Side-chain edits to a minibinder against a Plantibacter BLUF domain-containing protein

The starting design is an 86-residue helical minibinder, modelled against a BLUF domain-containing protein from Plantibacter. All structures here are predictions, and every binding outcome is computed from their interfaces rather than measured.

Target sequence: MTQPEPALLSVTYVSTSSTPLTRPTLDALLRQSRENNERSGLTGMLAVKADDFFQVIEGPPVVVQHVLKKLWADARHRDMRILLEEEIPYRRFPDWTMRSERLADYPDGPIPGVDEPGDDREEVAAKHHRIRGVVRWFQQRAARAGSERDTSSASS

Starting binder sequence: SLNFEKLLDPDNFDVNDPDALADARDLINLFHKEPPEKRKELARIFKKVVKKIREGIDTIKKPAHRRYAEKLVRRMEELIREADRQ

Predicted starting complex, target first:
């Protein structure tokens, strides 16, 4: 059966945990997210700083939009805002149902939507460019971590 | 005012970087929001980006990525023609 390659949607959004995050509650959230993404054919990344989430989800547009509606209604977080929504030619995190990261590890300045107030005068293209920079940095770390895991396993 | 070359440097455009292509798309979406003199500036950037994409199109290994680049070329060429008519 020959089908055209389906379009992929990537959404980057921020939100704040409704309660103070603990290691057990974060681990439970990640486990649930990985299970949901596996069943739905989604991939992505979750980066955390204190109680703030910076998250990327990617996959078929209908599925991504369905999951966004559920996330919008989820009482475990508040103040959800979409920073970037765009068609992508292929997944950034193809091997990760949910890559876990520490947002504070990003070295190149304040994180849009987390560390800085909105600036209504900043052009949308400039905002998107900065957001892509953050996501790209973590994407590169995710790719390197997969390579290091394979190498470390072989040499021990 | 907005400096388009800070968002996308056409002289160092990497056709194999999907983020460079996404930045080009954002400039495409900006075109009709700008006055005519800025549209001519964008058209000059688009001419360089189209040239870079055409020069590197055969180096793109993933078919979805290549189709995405080709789609952007068609959109930029339409806007270049529009700016030249002004």
């Amino acid at each position: 059966m020959t089908q055209p390659e389906p379009a992929l949607l990537s959404v980057t959004y921020v939100s704040t945990s409704s309660t103070p995050l603990t290691r057990p509650t974060l681990d439970a959230l990640l486990r649930q997210s990985r299970e949901n993404n596996e069943r739905s054919g989604l991939t992505g990344m979750l980066a955390v700083k204190a109680d703030d989430f910076f998250q990327v989800i990617e996959g078929p547009p209908v599925v991504v939009q369905h999951v966004l509606k559920k996330l919008w209604a989820d009482a475990r977080h508040r103040d959800m805002r979409i920073l970037l929504e765009e068609e992508i030619p292929y997944r950034r995190f193809p091997d990760w149902t949910m890559r876990s990261e520490r947002l504070a590890d990003y070295p190149d300045g304040p994180i849009p939507g987390v560390d800085e107030p909105g600036d209504d005068r900043e052009e949308v293209a400039a905002k998107h460019h900065r957001i892509r920079g953050v996501v790209r940095w973590f994407q590169q770390r995710a790719a390197r971590a997969g390579s290091e895991r394979d190498t470390s396993s072989a040499s021990s | 005012s907005l400096n388009f070359e800070k968002l996308l440097d056409p002289d160092n455009f990497d056709v194999n970087d999907p983020d460079a292509l996404a930045d080009a798309r954002d400039l495409i979406n900006l075109f009709h929001k700008e006055p005519p003199e800025k549209r001519k500036e964008l058209a000059r950037i688009f001419k360089k980006v189209v040239k870079k994409i055409r020069e590197g199109i055969d180096t793109i290994k993933k078919p979805a990525h290549r189709r995405y680049a080709e789609k952007l070329v068609r959109r930029m060429e339409e806007l270049i023609r529009e700016a030249d008519r002004q």

The binder spans two neighbouring target surfaces. Along a basic target helix, binder residues D17, D19, D23 and D26 pair with R132 and R136 or hydrogen-bond to H128 and H129, with A22 and L7 packed alongside. At a target strand and its adjoining loop, binder R25 and K71 meet E86 and E87, D19 reaches R92, and P18, K62, H65 and Y68 gather around P89 and Y90. Each trial edits the current lead, initially this design, and is compared with it.

1. A22W replaces an alanine in the binder's first helix that packs against target R132. The variant is predicted to be strongly affinity-lowering and is set aside. No reliable pose emerges, so its contacts are unknown, but the indole is probably too large for the space a methyl group fills.

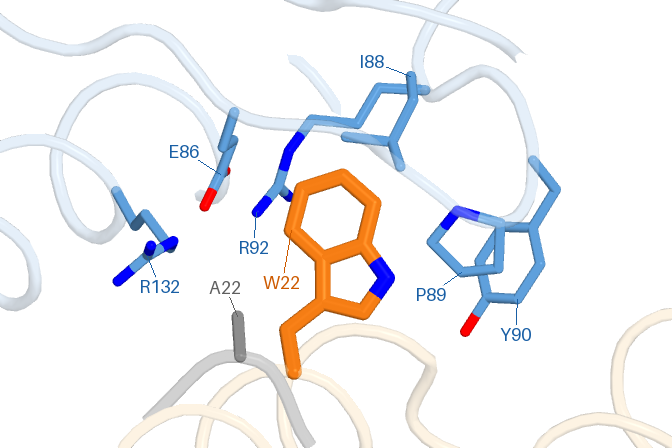
A22W near target E86, I88, P89, Y90, R92 and R132, with the old side chain gray, the new one orange and target residues blue. Here and below, any dashes link polar atoms that lie close in one sampled model; the discussion ignores those that don't recur across predictions.

2. L7W alters a binder loop leucine resting on target A125, A126 and H129. Predicted binding is diminished, and the edit is dropped. Tryptophan keeps those partners and adds a backbone hydrogen bond to H129, while binder N16 gains one to target Y90. However, binder R25 and Y68 lose their respective contacts with the target's E87 backbone and P89, and binder E34 approaches the like-charged target E123. The larger ring may shift the whole binder.

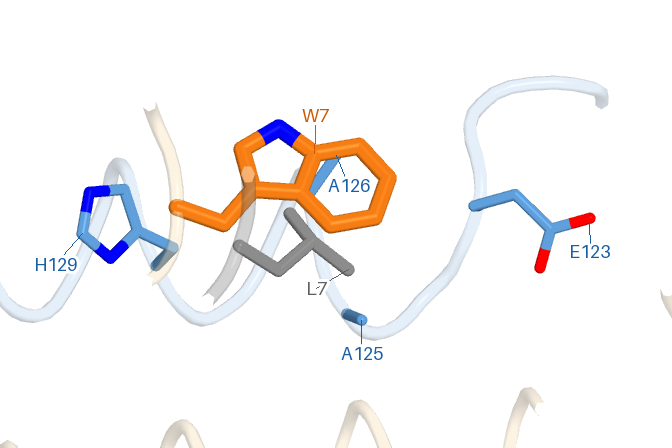
L7W beside target E123, A125, A126 and H129.

3. E34L changes a binder loop glutamate with no steady target contact. Computationally, the variant binds favorably compared with the current lead and replaces it. Leucine makes no lasting contact either, so the contacts do not explain the gain. Removing a negative charge that can stray toward target E123 is one possibility.

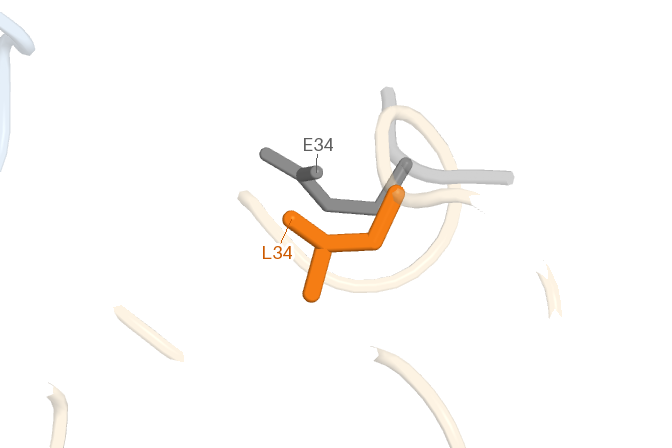
E34L, with no target residue near enough to draw.

4. A22K puts lysine in place of the binder alanine against target R132. For predicted binding, the edit is severely detrimental, and it is discarded. As with tryptophan, the model finds no dependable pose. Crowding is the likely shared cause, perhaps worsened here by a positive charge beside the arginine.

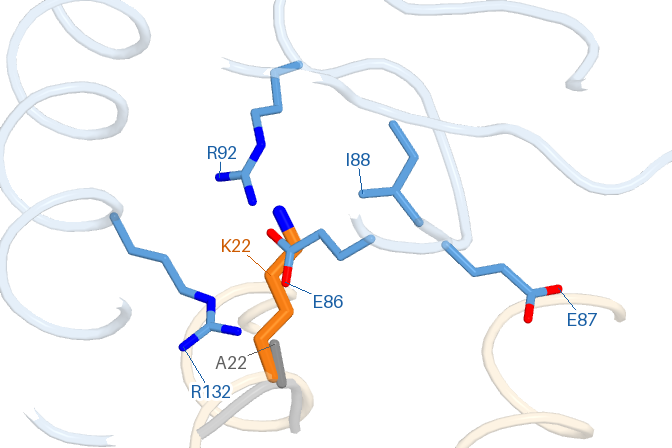
A22K laid onto the earlier design's pose, near target E86, E87, I88, R92 and R132.

5. R67K edits the binder's third helix, where the arginine, initially salt-bridged to target E5, only grazes it in the current lead. After the edit, the binder is expected to hold the target about as tightly, and the lead stands. Lysine keeps the charge but has no steady partner, suggesting that this peripheral contact contributes little.

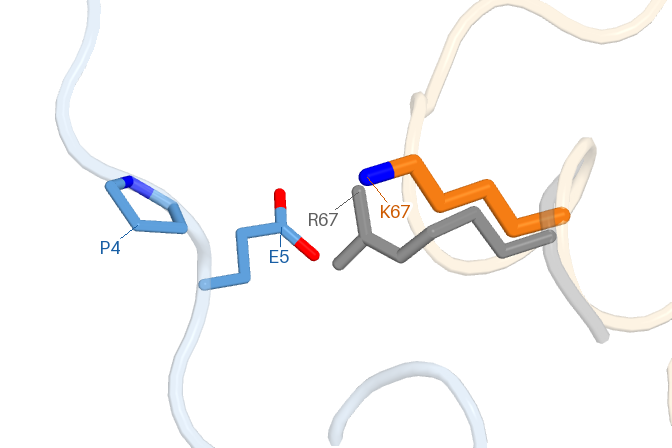
R67K near target P4 and E5.

6. R25Y replaces a first-helix binder arginine that forms a salt bridge with target E86 and a hydrogen bond to the E87 backbone, though it lies near the like-charged R132. Predicted binding is impaired, so arginine stays. Tyrosine makes no stable contact, and binder L2 leaves target E123. The attraction to the acidic strand apparently outweighs any repulsion from R132.

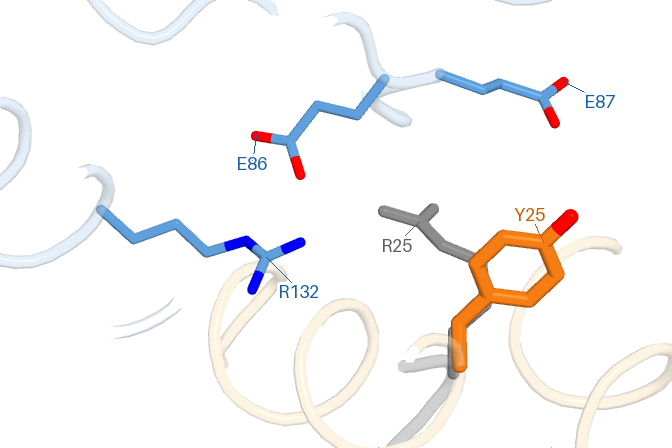
R25Y beside target E86, E87 and R132.

7. K6E reverses the charge of a binder loop residue that brushes target H129. The variant is predicted to be affinity-enhancing and becomes the current lead, retaining E34L. Glutamate touches H129 just as lightly, so no new contact accounts for the result. A more negative binder may suit the arginine-bearing target helix at longer range.

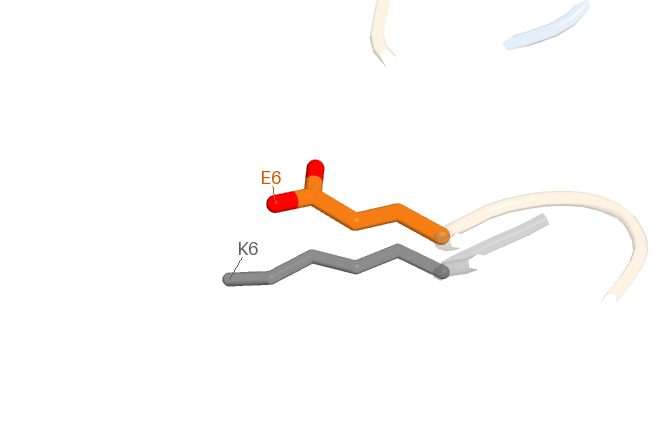
K6E, with no target residue close enough to show.

8. K62W concerns a binder loop lysine that packs on target Y90. Modelled binding is greatly diminished, and the edit is not kept. Tryptophan still lies against Y90, but binder Y68 loses target P89. A rigid ring may displace neighbours that a flexible chain accommodates, although that single loss hardly explains so large a drop.

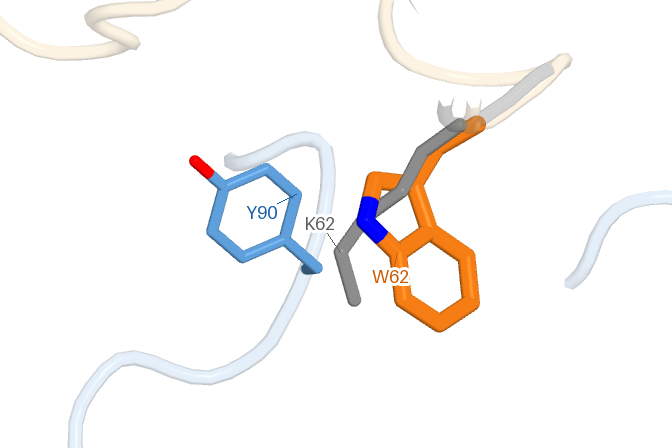
K62W beside target Y90.

9. Y68S removes the third-helix binder ring that rests on target P89. Computationally, the variant binds unfavorably compared with the current lead, which remains. Serine has no steady contact, and new packing of binder D19 on target R136 does not compensate. Aromatic rings stack well on proline, and serine is probably too short and polar to substitute.

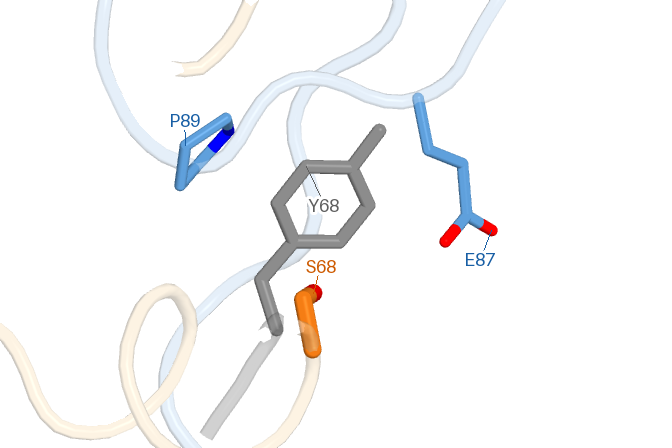
Y68S near target E87 and P89.

10. L30Q changes a first-helix binder leucine that just reaches target E123. For predicted binding, the edit is neutral, and leucine is retained. Glutamine skims E123 and V124, consistent with a rim position that accepts either a polar or a nonpolar side chain.

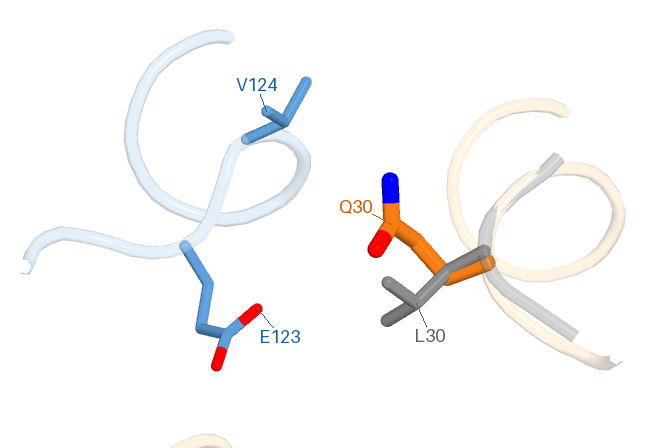
L30Q beside target E123 and V124.

11. P18Q replaces the proline that opens the binder's first helix and packs on target P89 and Y90. After the edit, the binder is predicted to hold the target more tightly, and this variant, which also carries E34L and K6E, takes the lead. Glutamine preserves the packing and adds a hydrogen bond to the Y90 backbone. That bond, which proline cannot supply, is the likely source of the gain.

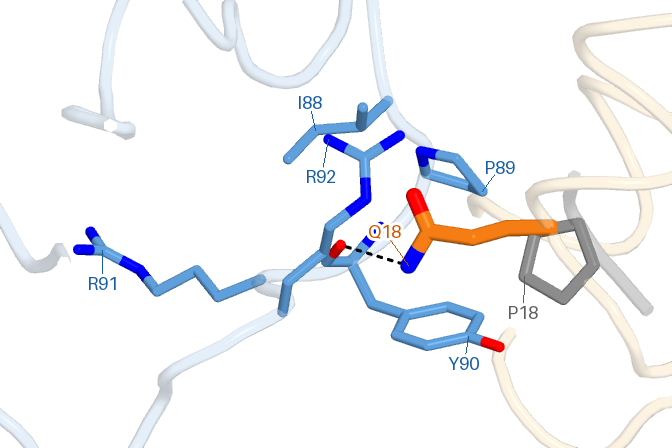
P18Q beside target I88, P89, Y90, R91 and R92.

12. R54K exchanges basic residues in the binder's second helix, where the arginine has no regular target partner. Predicted binding is preserved, and the lead is unchanged. Lysine also stays clear of the target, so a swap that conserves charge presumably has little to disturb.

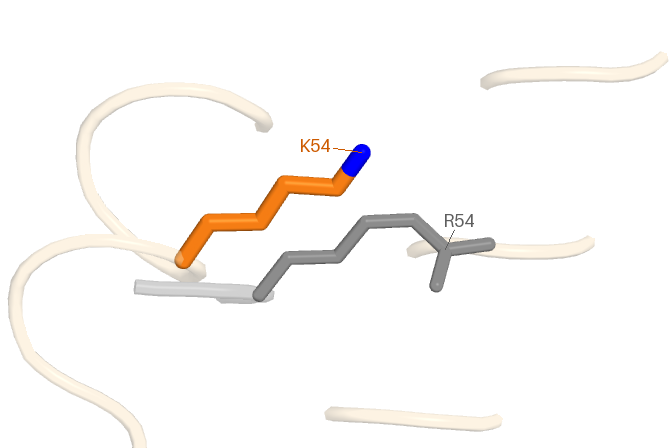
R54K, with no target residue within drawing range.

13. N16H alters a binder loop residue whose backbone hydrogen-bonds to target Y90. The variant is predicted to be affinity-preserving and is not adopted. Histidine keeps the bond, as is reasonable for an interaction made by the main chain.

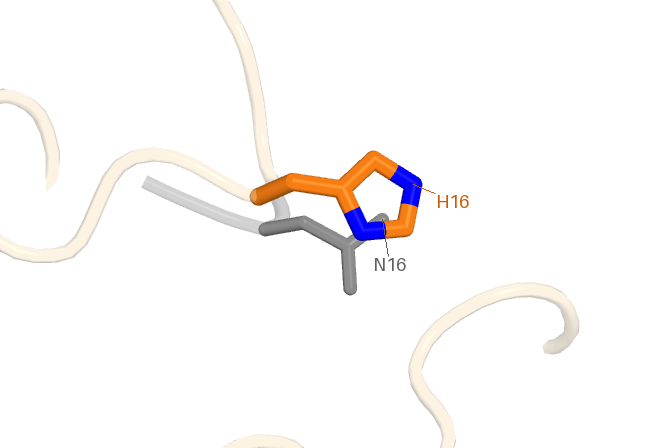
N16H, shown without target residues because none is close enough.

14. E37D shortens a second-helix binder glutamate that lacks steady target contact. Computed binding is essentially unaffected, and the current lead stays. Aspartate likewise finds no partner, and the unchanged charge probably leaves the target's surroundings much the same.

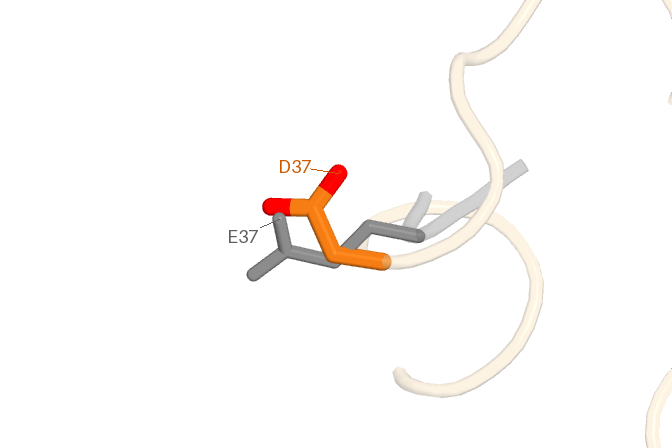
E37D, with no target residue nearby to draw.

15. A22F places phenylalanine at the binder alanine facing target R132. Computationally, the variant binds very unfavorably compared with the current lead and is rejected. The ring packs on target I88, P89 and R132, and binder H65 gains a hydrogen bond to Y90. Yet binder Q18 loses its P89 packing and its bond to the Y90 backbone, and D19 loses its salt bridge with target R136. The ring seems to wedge the surfaces apart, and bulk would account for all three substitutions at this position.

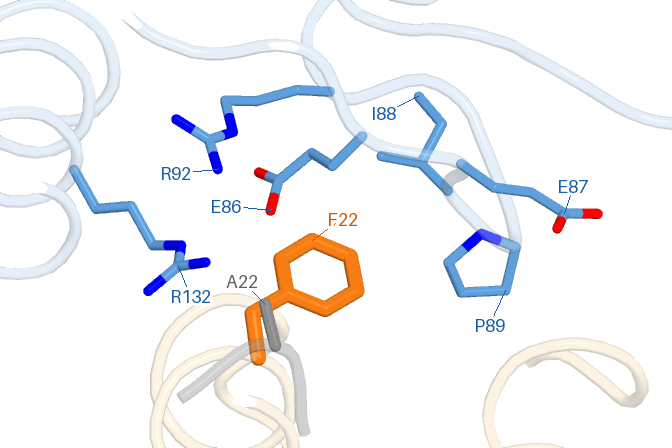
A22F among target E86, E87, I88, P89, R92 and R132.

16. D19N neutralizes a first-helix binder aspartate that forms salt bridges with target R92 and R136 and packs on R132. For predicted binding, the edit is neutral, and aspartate remains. Asparagine hydrogen-bonds to target R92 and Q139 and packs on R132 and R136. Elsewhere, binder H65 gains a hydrogen bond to target Y90, while D26 stops packing on H128. The new polar contacts appear to offset the lost charge pairing.

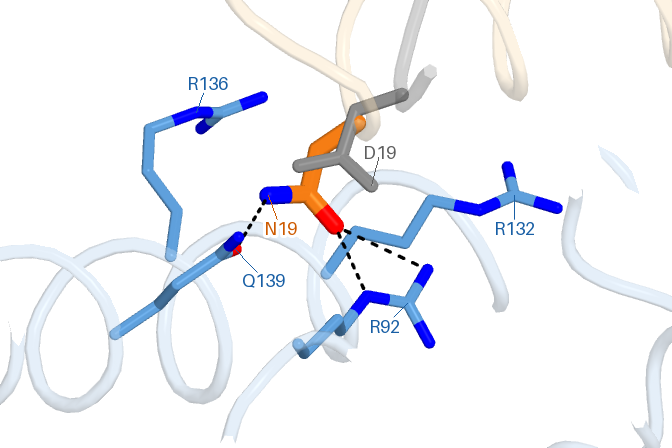
D19N beside target R92, R132, R136 and Q139.

The best design overall is the lead from trial 11, K6E/P18Q/E34L. It has a confidently modelled interface and is predicted to bind far better than the starting design.

Final binder sequence: SLNFEELLDPDNFDVNDQDALADARDLINLFHKLPPEKRKELARIFKKVVKKIREGIDTIKKPAHRRYAEKLVRRMEELIREADRQ

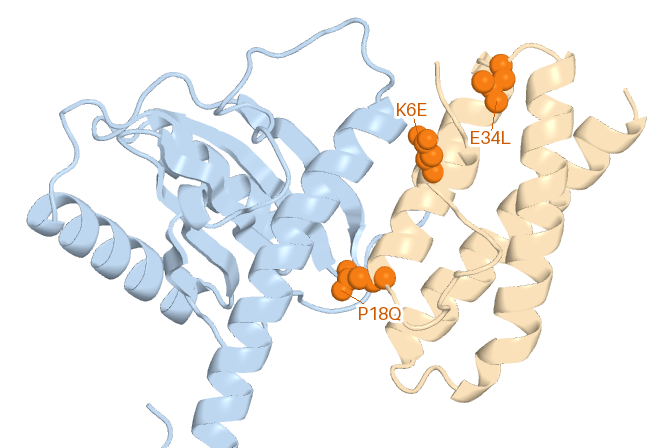
The final complex, with the target pale blue, the binder pale orange and side chains that differ from the start as orange spheres.

Along the target's basic helix, the predictions favor an acidic binder face around a small residue. Binder D17, D19, D23 and D26 engage target H128, H129, R132 and R136, although only D19 is tested, and asparagine serves comparably there. Position 22 is best left as alanine, and leucine is preferred to tryptophan at position 7.

At the target's P89 and Y90, the predictions favor glutamine at binder position 18 for packing plus a hydrogen bond, tyrosine at 68 to cover the proline, and a flexible lysine at 62. Arginine is preferred to tyrosine at 25, near the acidic strand, although its contacts do not persist in the final model. Glutamate at 6 and leucine at 34 are favored for reasons the contacts leave open, while positions 16, 30, 37, 54 and 67 tolerate the edits tried. Above all, the predictions argue against added bulk at positions 22 and 62, and against giving up the side chains that reach target E86 and P89.